Antibody recognition of a Campylobacter RepL domain

A leucine on one of the target's helices lay at the centre of the site, surrounded by aromatic side chains from an antibody Fv. The target was a plasmid replication protein RepL domain-containing protein from Campylobacter, possibly a single domain of it.

Target sequence: MSNINSLEIYKKILGDKKVSVIEFLAKNHDKNGFITLSVNEICTLTNTSKPTVIQTLKLLDEKFVLKKIKNGVYKLNL

Starting Fv: VH: QVQLVQSGAEVKKPGASVKVSCKAFGYTSDNYLIHWVRQAPGQGLEWVGWIFFDNGTTNYAQKFQGRVTMTRDTSISTAYMELSRLRSDDTAVYYCARKPVLYRDLDIWGQGTMVTVSS VL: DIQMTQSPSSVSASVGDRVTIACRASESSDNYVNWYQQRPGKAPQLLIYADDNLHSGVPSRFSGSGSGTDFTLTINSLQPEDFATYYCQQASLFIATFGGGTKLEIK

Structure prediction before any mutation:
């Protein structure tokens, strides 16, 4: 019998790179949930392509996990 | 607050390599870049590159690409910069400095490491 | 690839003087400018961040201003401990390009 880790399930659903971006955003916010990083900065710090980062941010916005305030400023719904 | 303590002065011959360490004390967050900045005697500050302490991602100034390697060991909160194929114009004080990911300033600096390259 | 040009490269002044140091970016950007102080034989220290905010513990006689391509550091009522070299830097996450420095010397 093997234990199925929920993170591995998310990786199978979303792919390793999108999960990596989500984990990065969860770690890198101020006390009020703001993330003051551009798409290019997120790409560089996660070693992830620009389309994948944009798609991930769009998905999270669509699911009300975060909101884009303006270019380079996002707010997590904590 | 974080304090950065660097390894001691080094004297090297041309063609050798040097590895400088930068150990963080008093804080455990991995959400920062360690930038390396050098200063030749009587000169200004020159950026060498950075390492993201969380995952080890690096970026080097074009001038140093191919000669510099930056690494870190999270278990001892230490960043490293190795510069190879040294030449006399690499003689400088090498600083490490912290830049928190959400901020754009170098808020904590190490004391500097003098690297002297002479024949 | 924004270059930061500081002027003057050195300035002589007396205790009590007002000194202004200029920093010009080669092109306009949305990035702010930071200022650092370096005393002889010491590491640089953050003085002013994001154009005009004093770092913790920095005396109020220091101020920063500017916009676009032109930024200044002002020291009112110069003190003996202020004789140092001052560097501006574009506040970029990934690049730490500095101006050439301004050495402030006692007259």

All structures were computed, not measured, and each change in binding was a model's estimate from the predicted interface. Antibody residues carry H: for the heavy chain or L: for the light chain, target residues have no prefix, and numbering is sequential along each chain.

That leucine, L45, touched H:W50, H:F52, H:V101 and L:F94, and its backbone formed a hydrogen bond with H:N55. Salt bridges joined H:D54 to K27 and H:R104 to E41, while H:L102 lay against L37 and the loop from N28 to D30. Each variant was made from the best design so far, called the template.

H:T57I with L:S92H was predicted to give a far better binder than the starting template. In CDR-H2, threonine had only grazed T44 and L45, whereas isoleucine rested on T46 and N47 at the end of the helix. H:L33 also gained contact with L45, and L:L93 with N40. Neither serine nor histidine at L:92 steadily touched the target, so the added nonpolar surface at H:57 seemed the likelier cause, though it was not tested alone. Both substitutions entered the template.

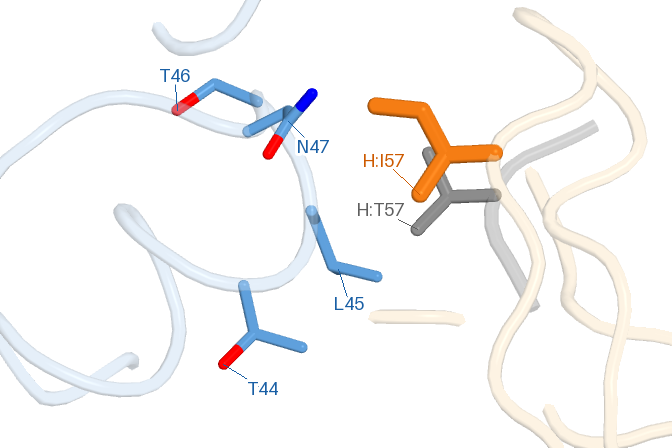
H:T57I beside T44, L45, T46 and N47, with the old side chain gray, the new one orange and target residues blue. Dashes in these pictures mark polar contacts in a single prediction; the text goes by what most predictions agree on, which may be fewer bonds.

The sequence containing H:D54E and L:L93I was modelled as binding more loosely. The longer glutamate kept the K27 salt bridge and added a hydrogen bond to N28. In CDR-L3, isoleucine kept N40 but exchanged E41 for T44. Meanwhile L:F94 lost T44 and H:V101 lost N28, and this disturbed packing may have outweighed the new bond.

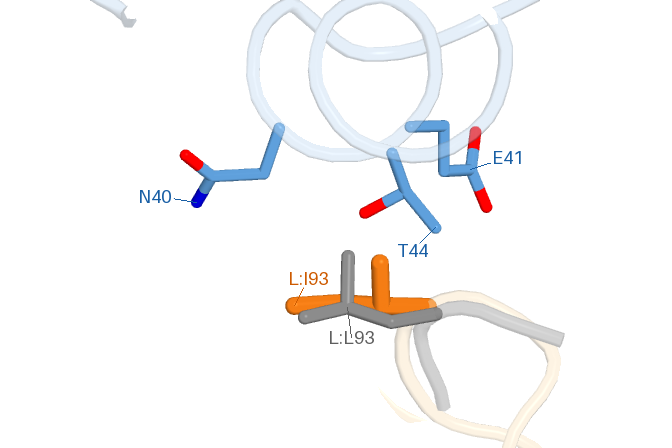
L:L93I with target residues N40, E41 and T44.

The variant pairing H:I57R with L:L93V was predicted to be strongly affinity-lowering. The template residues had covered T46 and N47, and N40 and E41, respectively, but the new complex could not be placed reliably. A long, charged arginine may have been a poor replacement for compact hydrocarbon at the helix end.

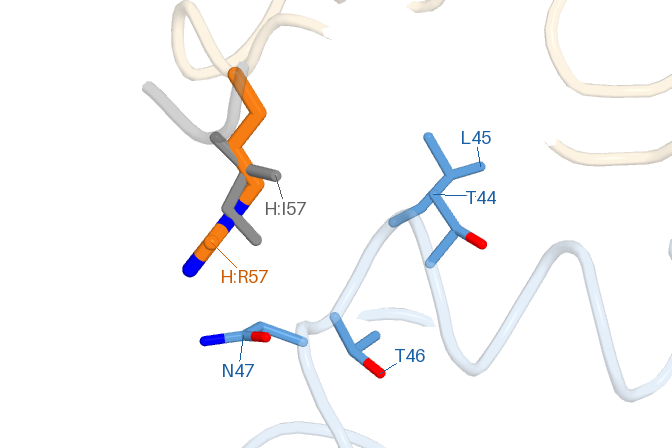
H:I57R with target residues T44 to N47.

Versus the template, H:N31R with H:L102N was expected to bind worse. Arginine in CDR-H1 traded a hydrogen bond to N28 for bonds to the backbone of K27 and H29. In CDR-H3, asparagine bonded to the backbone of N28 and T36 but gave up leucine's packing against N28, H29, D30 and L37. Polar groups must shed water to pair, so the new bonds probably did not repay that loss.

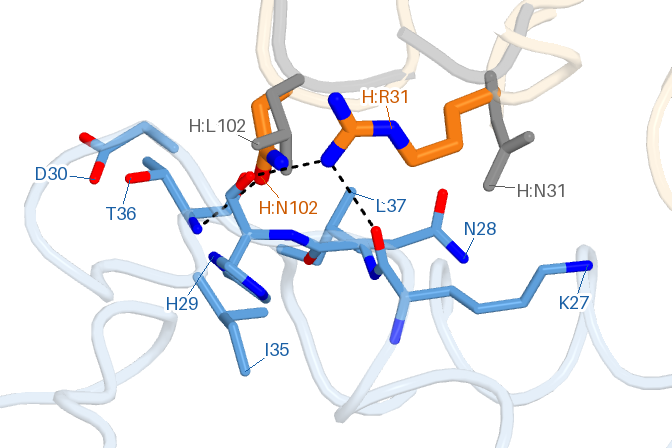
H:L102N and H:N31R with target residues K27 to D30 and I35 to L37.

L:L93V with L:F94L made a poorer predicted binder than the template. Valine kept E41 and touched L37 instead of N40. Leucine retained the phenylalanine's contacts with E41 and T44 but no longer reached L45, and H:V101 lost L37. The smaller side chains apparently enclosed the nonpolar patch less fully.

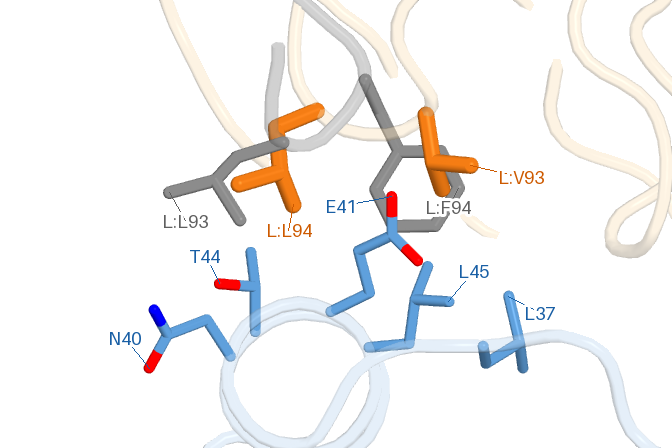
L:F94L and L:L93V with target residues L37, N40, E41, T44 and L45.

The sequence containing H:F52W and L:F94M was computed to bind far more loosely. Both phenylalanines had touched L45, with H:F52 also meeting F24, and the variant had no dependable binding geometry. Crowding by the larger indole, loss of the flat ring at L:94, or both could have been responsible.

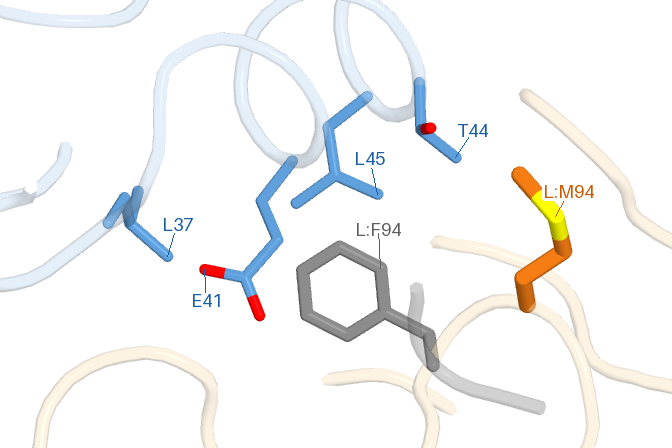
L:F94M laid onto the template's pose, near L37, E41, T44 and L45.

Variant H:W50A with H:F52N was predicted to lower affinity sharply. The two CDR-H2 rings had together covered F24, T44 and L45. Where their replacements sat was uncertain, but a methyl group and a small amide presumably could not supply the same hydrophobic surface.

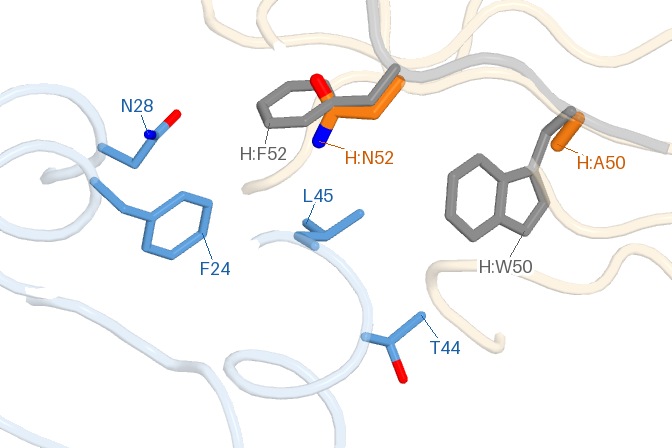
H:F52N and H:W50A laid onto the template's pose, near F24, N28, T44 and L45.

Against the template, H:L102T with L:L93Y bound far worse in the model. The shorter threonine kept N28 and H29 but lost D30 and L37. Tyrosine added a hydrogen bond to N40 while leaving E41, and its neighbour L:F94 lost T44. A polar gain again seemed too small to offset lost packing.

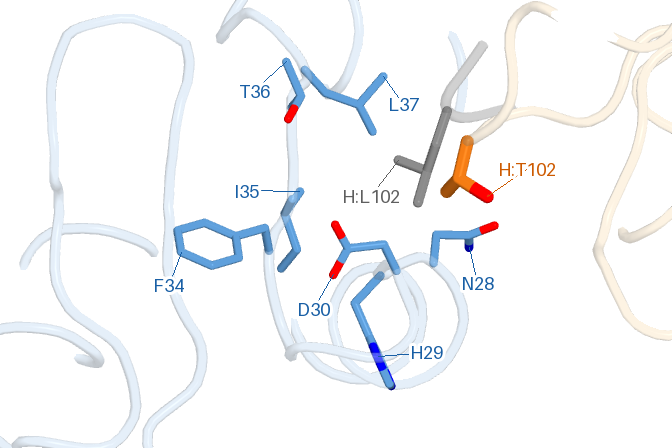
H:L102T with target residues N28 to D30 and F34 to L37.

H:F52Y with L:A96G was predicted to make a better binder than the template. Tyrosine preserved the ring's contacts with F24 and L45 and added a hydrogen bond to N28, while L:96 had no lasting contact before or after. A bond gained without sacrificing packing was a plausible explanation, although glycine could have altered the flexibility of CDR-L3. This variant became the template.

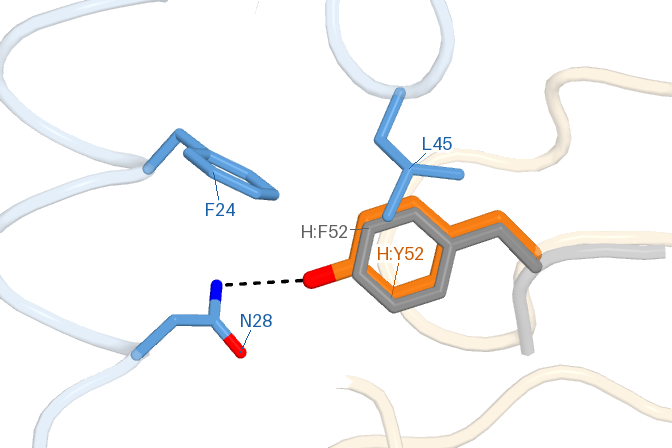
H:F52Y with target residues F24, N28 and L45.

The sequence containing H:N55I and L:L93H was expected to bind much more loosely. Isoleucine, whose side chain cannot form hydrogen bonds, lost the link to the L45 backbone and merely brushed that residue, while nearby H:I57 lost N47. Histidine kept N40 but not E41. The hold on both ends of the helix appeared to have weakened.

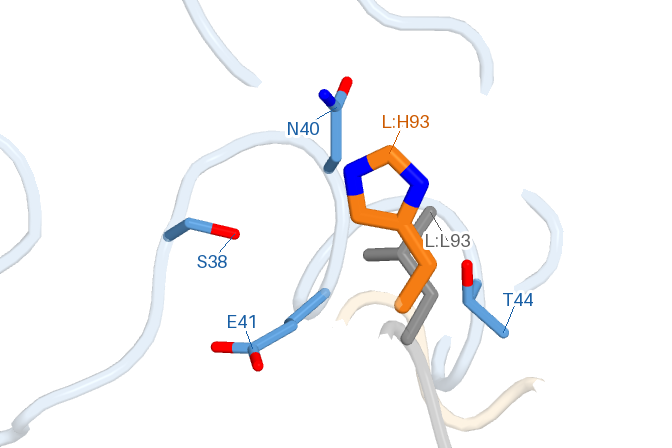
L:L93H with target residues S38, N40, E41 and T44.

Variant H:N31R with H:Y103K was modelled as affinity-preserving, and the template was kept. Arginine replaced hydrogen bonds to N28 and the K27 backbone with packing against both residues, bringing its positive charge near that of K27. Neither residue at H:103 engaged the target steadily. This tolerance suggested that H:L102N had been the costlier half of the earlier pair with H:N31R.

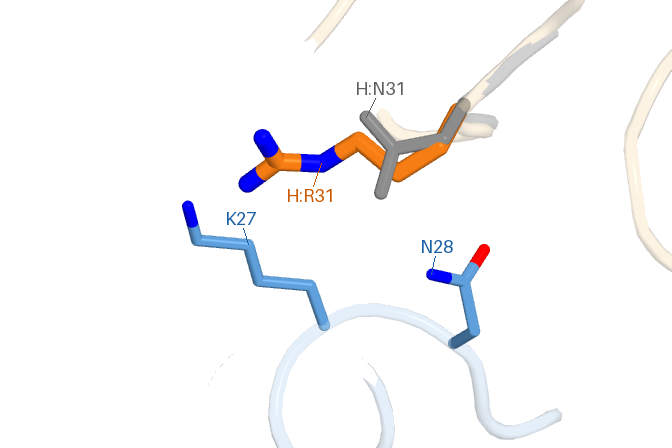
H:N31R with target residues K27 and N28.

Versus the template, H:Y52S with L:F94K was predicted to bind far worse. It removed two rings from around L45, including the one that reached F24 and bonded to N28. No trustworthy arrangement emerged, but a small serine and a charged lysine were probably ill suited to covering a leucine.

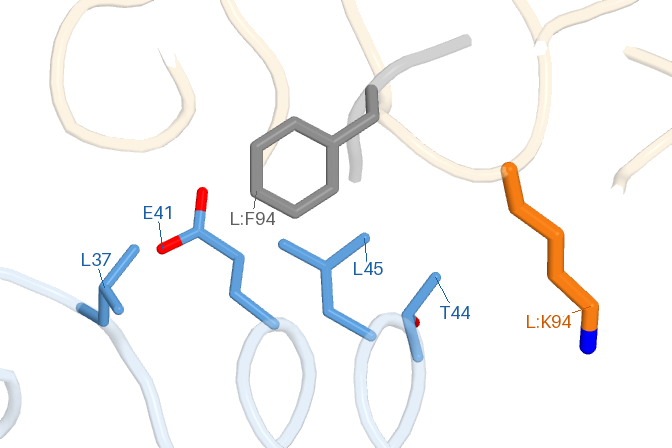
L:F94K laid onto the template's pose, near L37, E41, T44 and L45.

H:W50Y with H:Y52H gave a far poorer computed binder. The template rings had spanned F24, T44 and L45, and the contacts of their successors remained unresolved. Both replacements were aromatic but smaller and more polar, which suggested that aromatic character alone was insufficient for this pair.

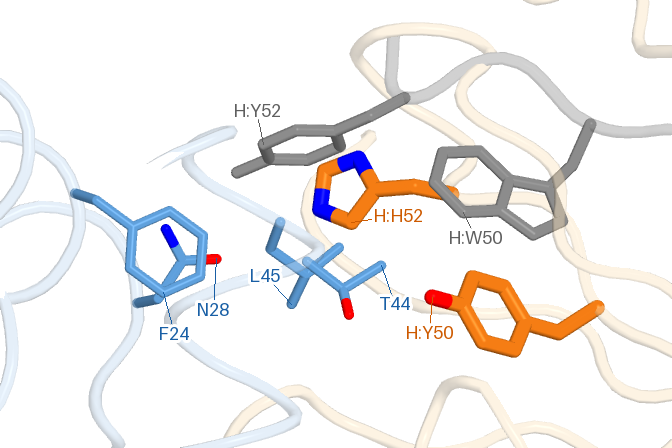
H:Y52H and H:W50Y with target residues F24, N28, T44 and L45.

The sequence containing H:L33A and H:I57L was predicted to bind far more loosely. H:L33 had touched L45 from CDR-H1, and H:I57 had rested on T46 and N47. Alanine may have been too short, or leucine's different branching a poor fit, but the modelled complex was too uncertain to tell.

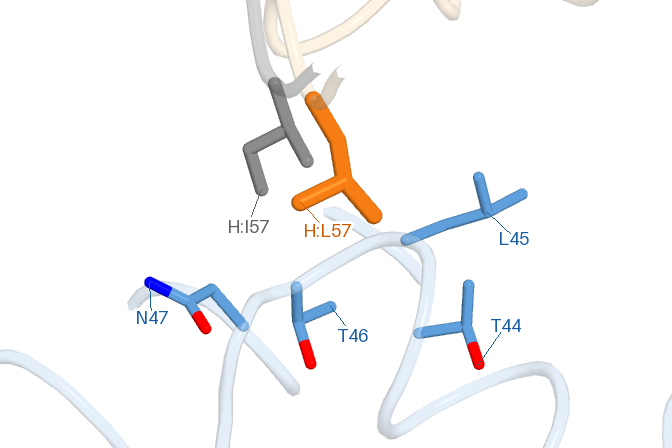
H:I57L laid onto the template's pose, near T44 to N47.

Variant H:N55Y with L:F94R was computed to be strongly affinity-lowering. It replaced the amide bonded to the L45 backbone and the ring lying across E41, T44 and L45. Arginine could in principle have paired with E41, but the model found no convincing placement to support that.

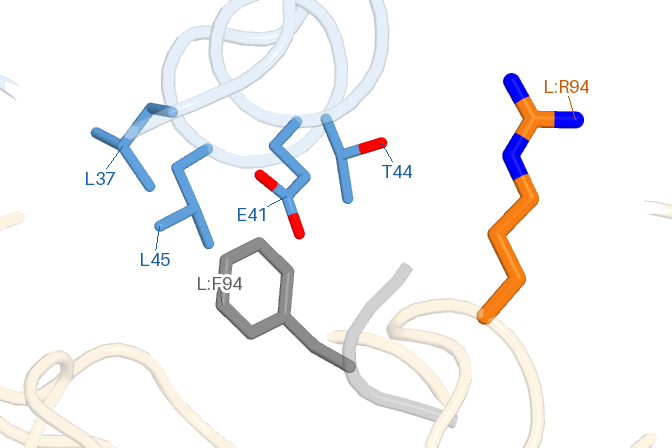
L:F94R laid onto the template's pose, near L37, E41, T44 and L45.

Relative to the template, H:Y52L with H:V101T was expected to bind far worse. Leucine lacked the ring and hydroxyl that had engaged F24, L45 and N28. Threonine resembled valine in shape but put a hydroxyl where hydrocarbon had met N28, L37 and L45. Either could have harmed the fit, and the new contacts could not be assigned.

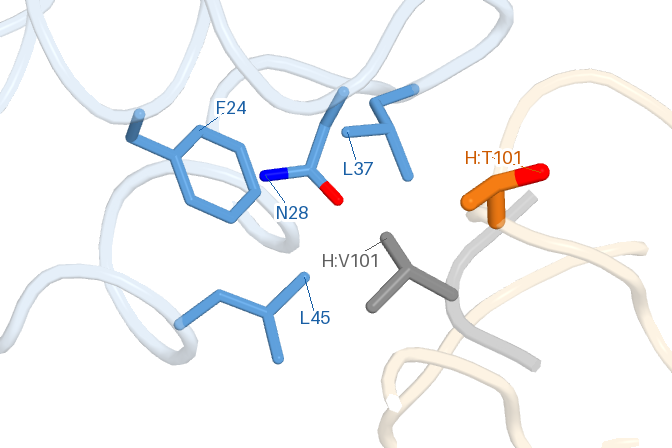
H:V101T with target residues F24, N28, L37 and L45.

H:R104Y with L:F94K made a much poorer predicted binder. The E41 salt bridge disappeared, and tyrosine found no stable contact in its place. Lysine did not take over the pairing and only skimmed T44, while H:L33 lost L45 and L:L93 lost N40. Lost charge pairing and lost packing may both have contributed.

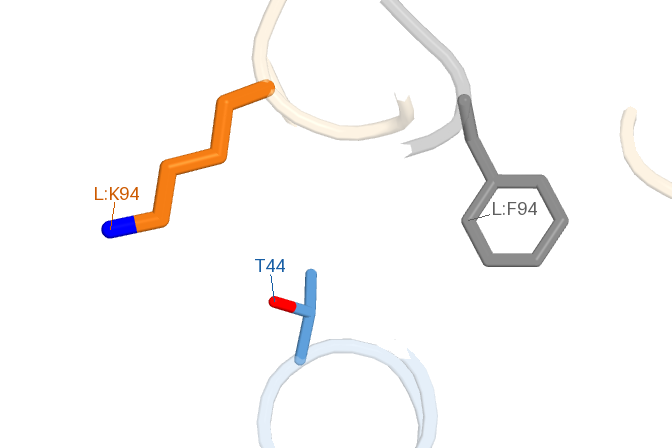
L:F94K near target residue T44, with the template laid onto the variant's pose.

The sequence containing H:L33V and H:L102V was modelled as binding far more loosely. H:V33 scarcely reached L45, and H:V102 kept N28 and H29 but touched D30 instead of L37. Elsewhere H:Y103 met D30 and bonded to the K31 backbone, and L:H92 met E41. These gains apparently could not replace close contact with the two target leucines.

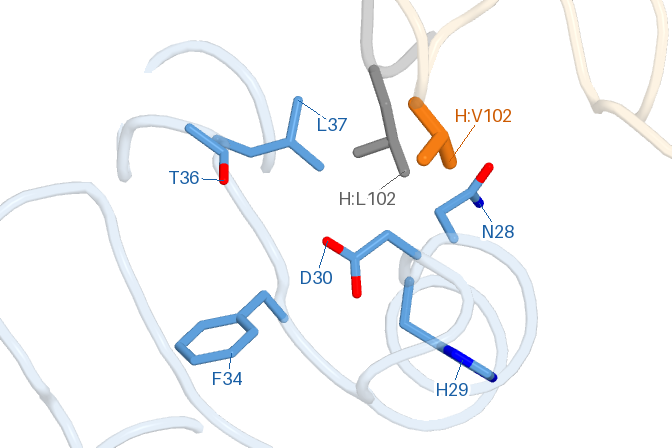
H:L102V with target residues N28, H29, D30, F34, T36 and L37.

The best design overall carried H:F52Y, H:T57I, L:S92H and L:A96G. It was predicted to bind far better than the starting Fv, and its interface was modelled with confidence.

Final Fv: VH: QVQLVQSGAEVKKPGASVKVSCKAFGYTSDNYLIHWVRQAPGQGLEWVGWIYFDNGITNYAQKFQGRVTMTRDTSISTAYMELSRLRSDDTAVYYCARKPVLYRDLDIWGQGTMVTVSS VL: DIQMTQSPSSVSASVGDRVTIACRASESSDNYVNWYQQRPGKAPQLLIYADDNLHSGVPSRFSGSGSGTDFTLTINSLQPEDFATYYCQQAHLFIGTFGGGTKLEIK

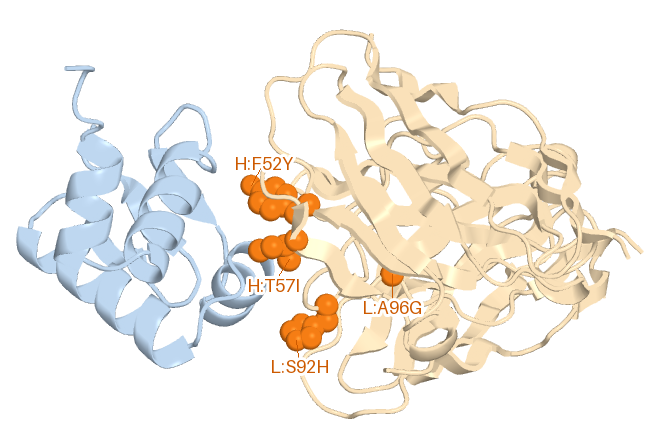
The final complex, with the target pale blue, the binder pale orange and side chains that differ from the start as orange spheres.

The predictions favored a close-fitting, largely nonpolar enclosure for L45, built from tryptophan at H:50, tyrosine at H:52, phenylalanine at L:94, leucine at H:33 and valine at H:101. Around it they favored isoleucine at H:57 against T46 and N47, a leucine at H:102 long enough to reach L37, and leucine at L:93 across N40 and E41. The preferred polar contacts accompanied this packing: H:Y52 to N28, H:N55 to the L45 backbone, H:D54 to K27 and H:R104 to E41. H:31 and H:103 appeared more tolerant of change.

Because substitutions came in pairs, the preference at any single position remained an inference. Taken together, the predictions argued against shrinking the side chains around L45 and L37, placing charges at L:94 or H:57, and giving up packing to gain a hydrogen bond.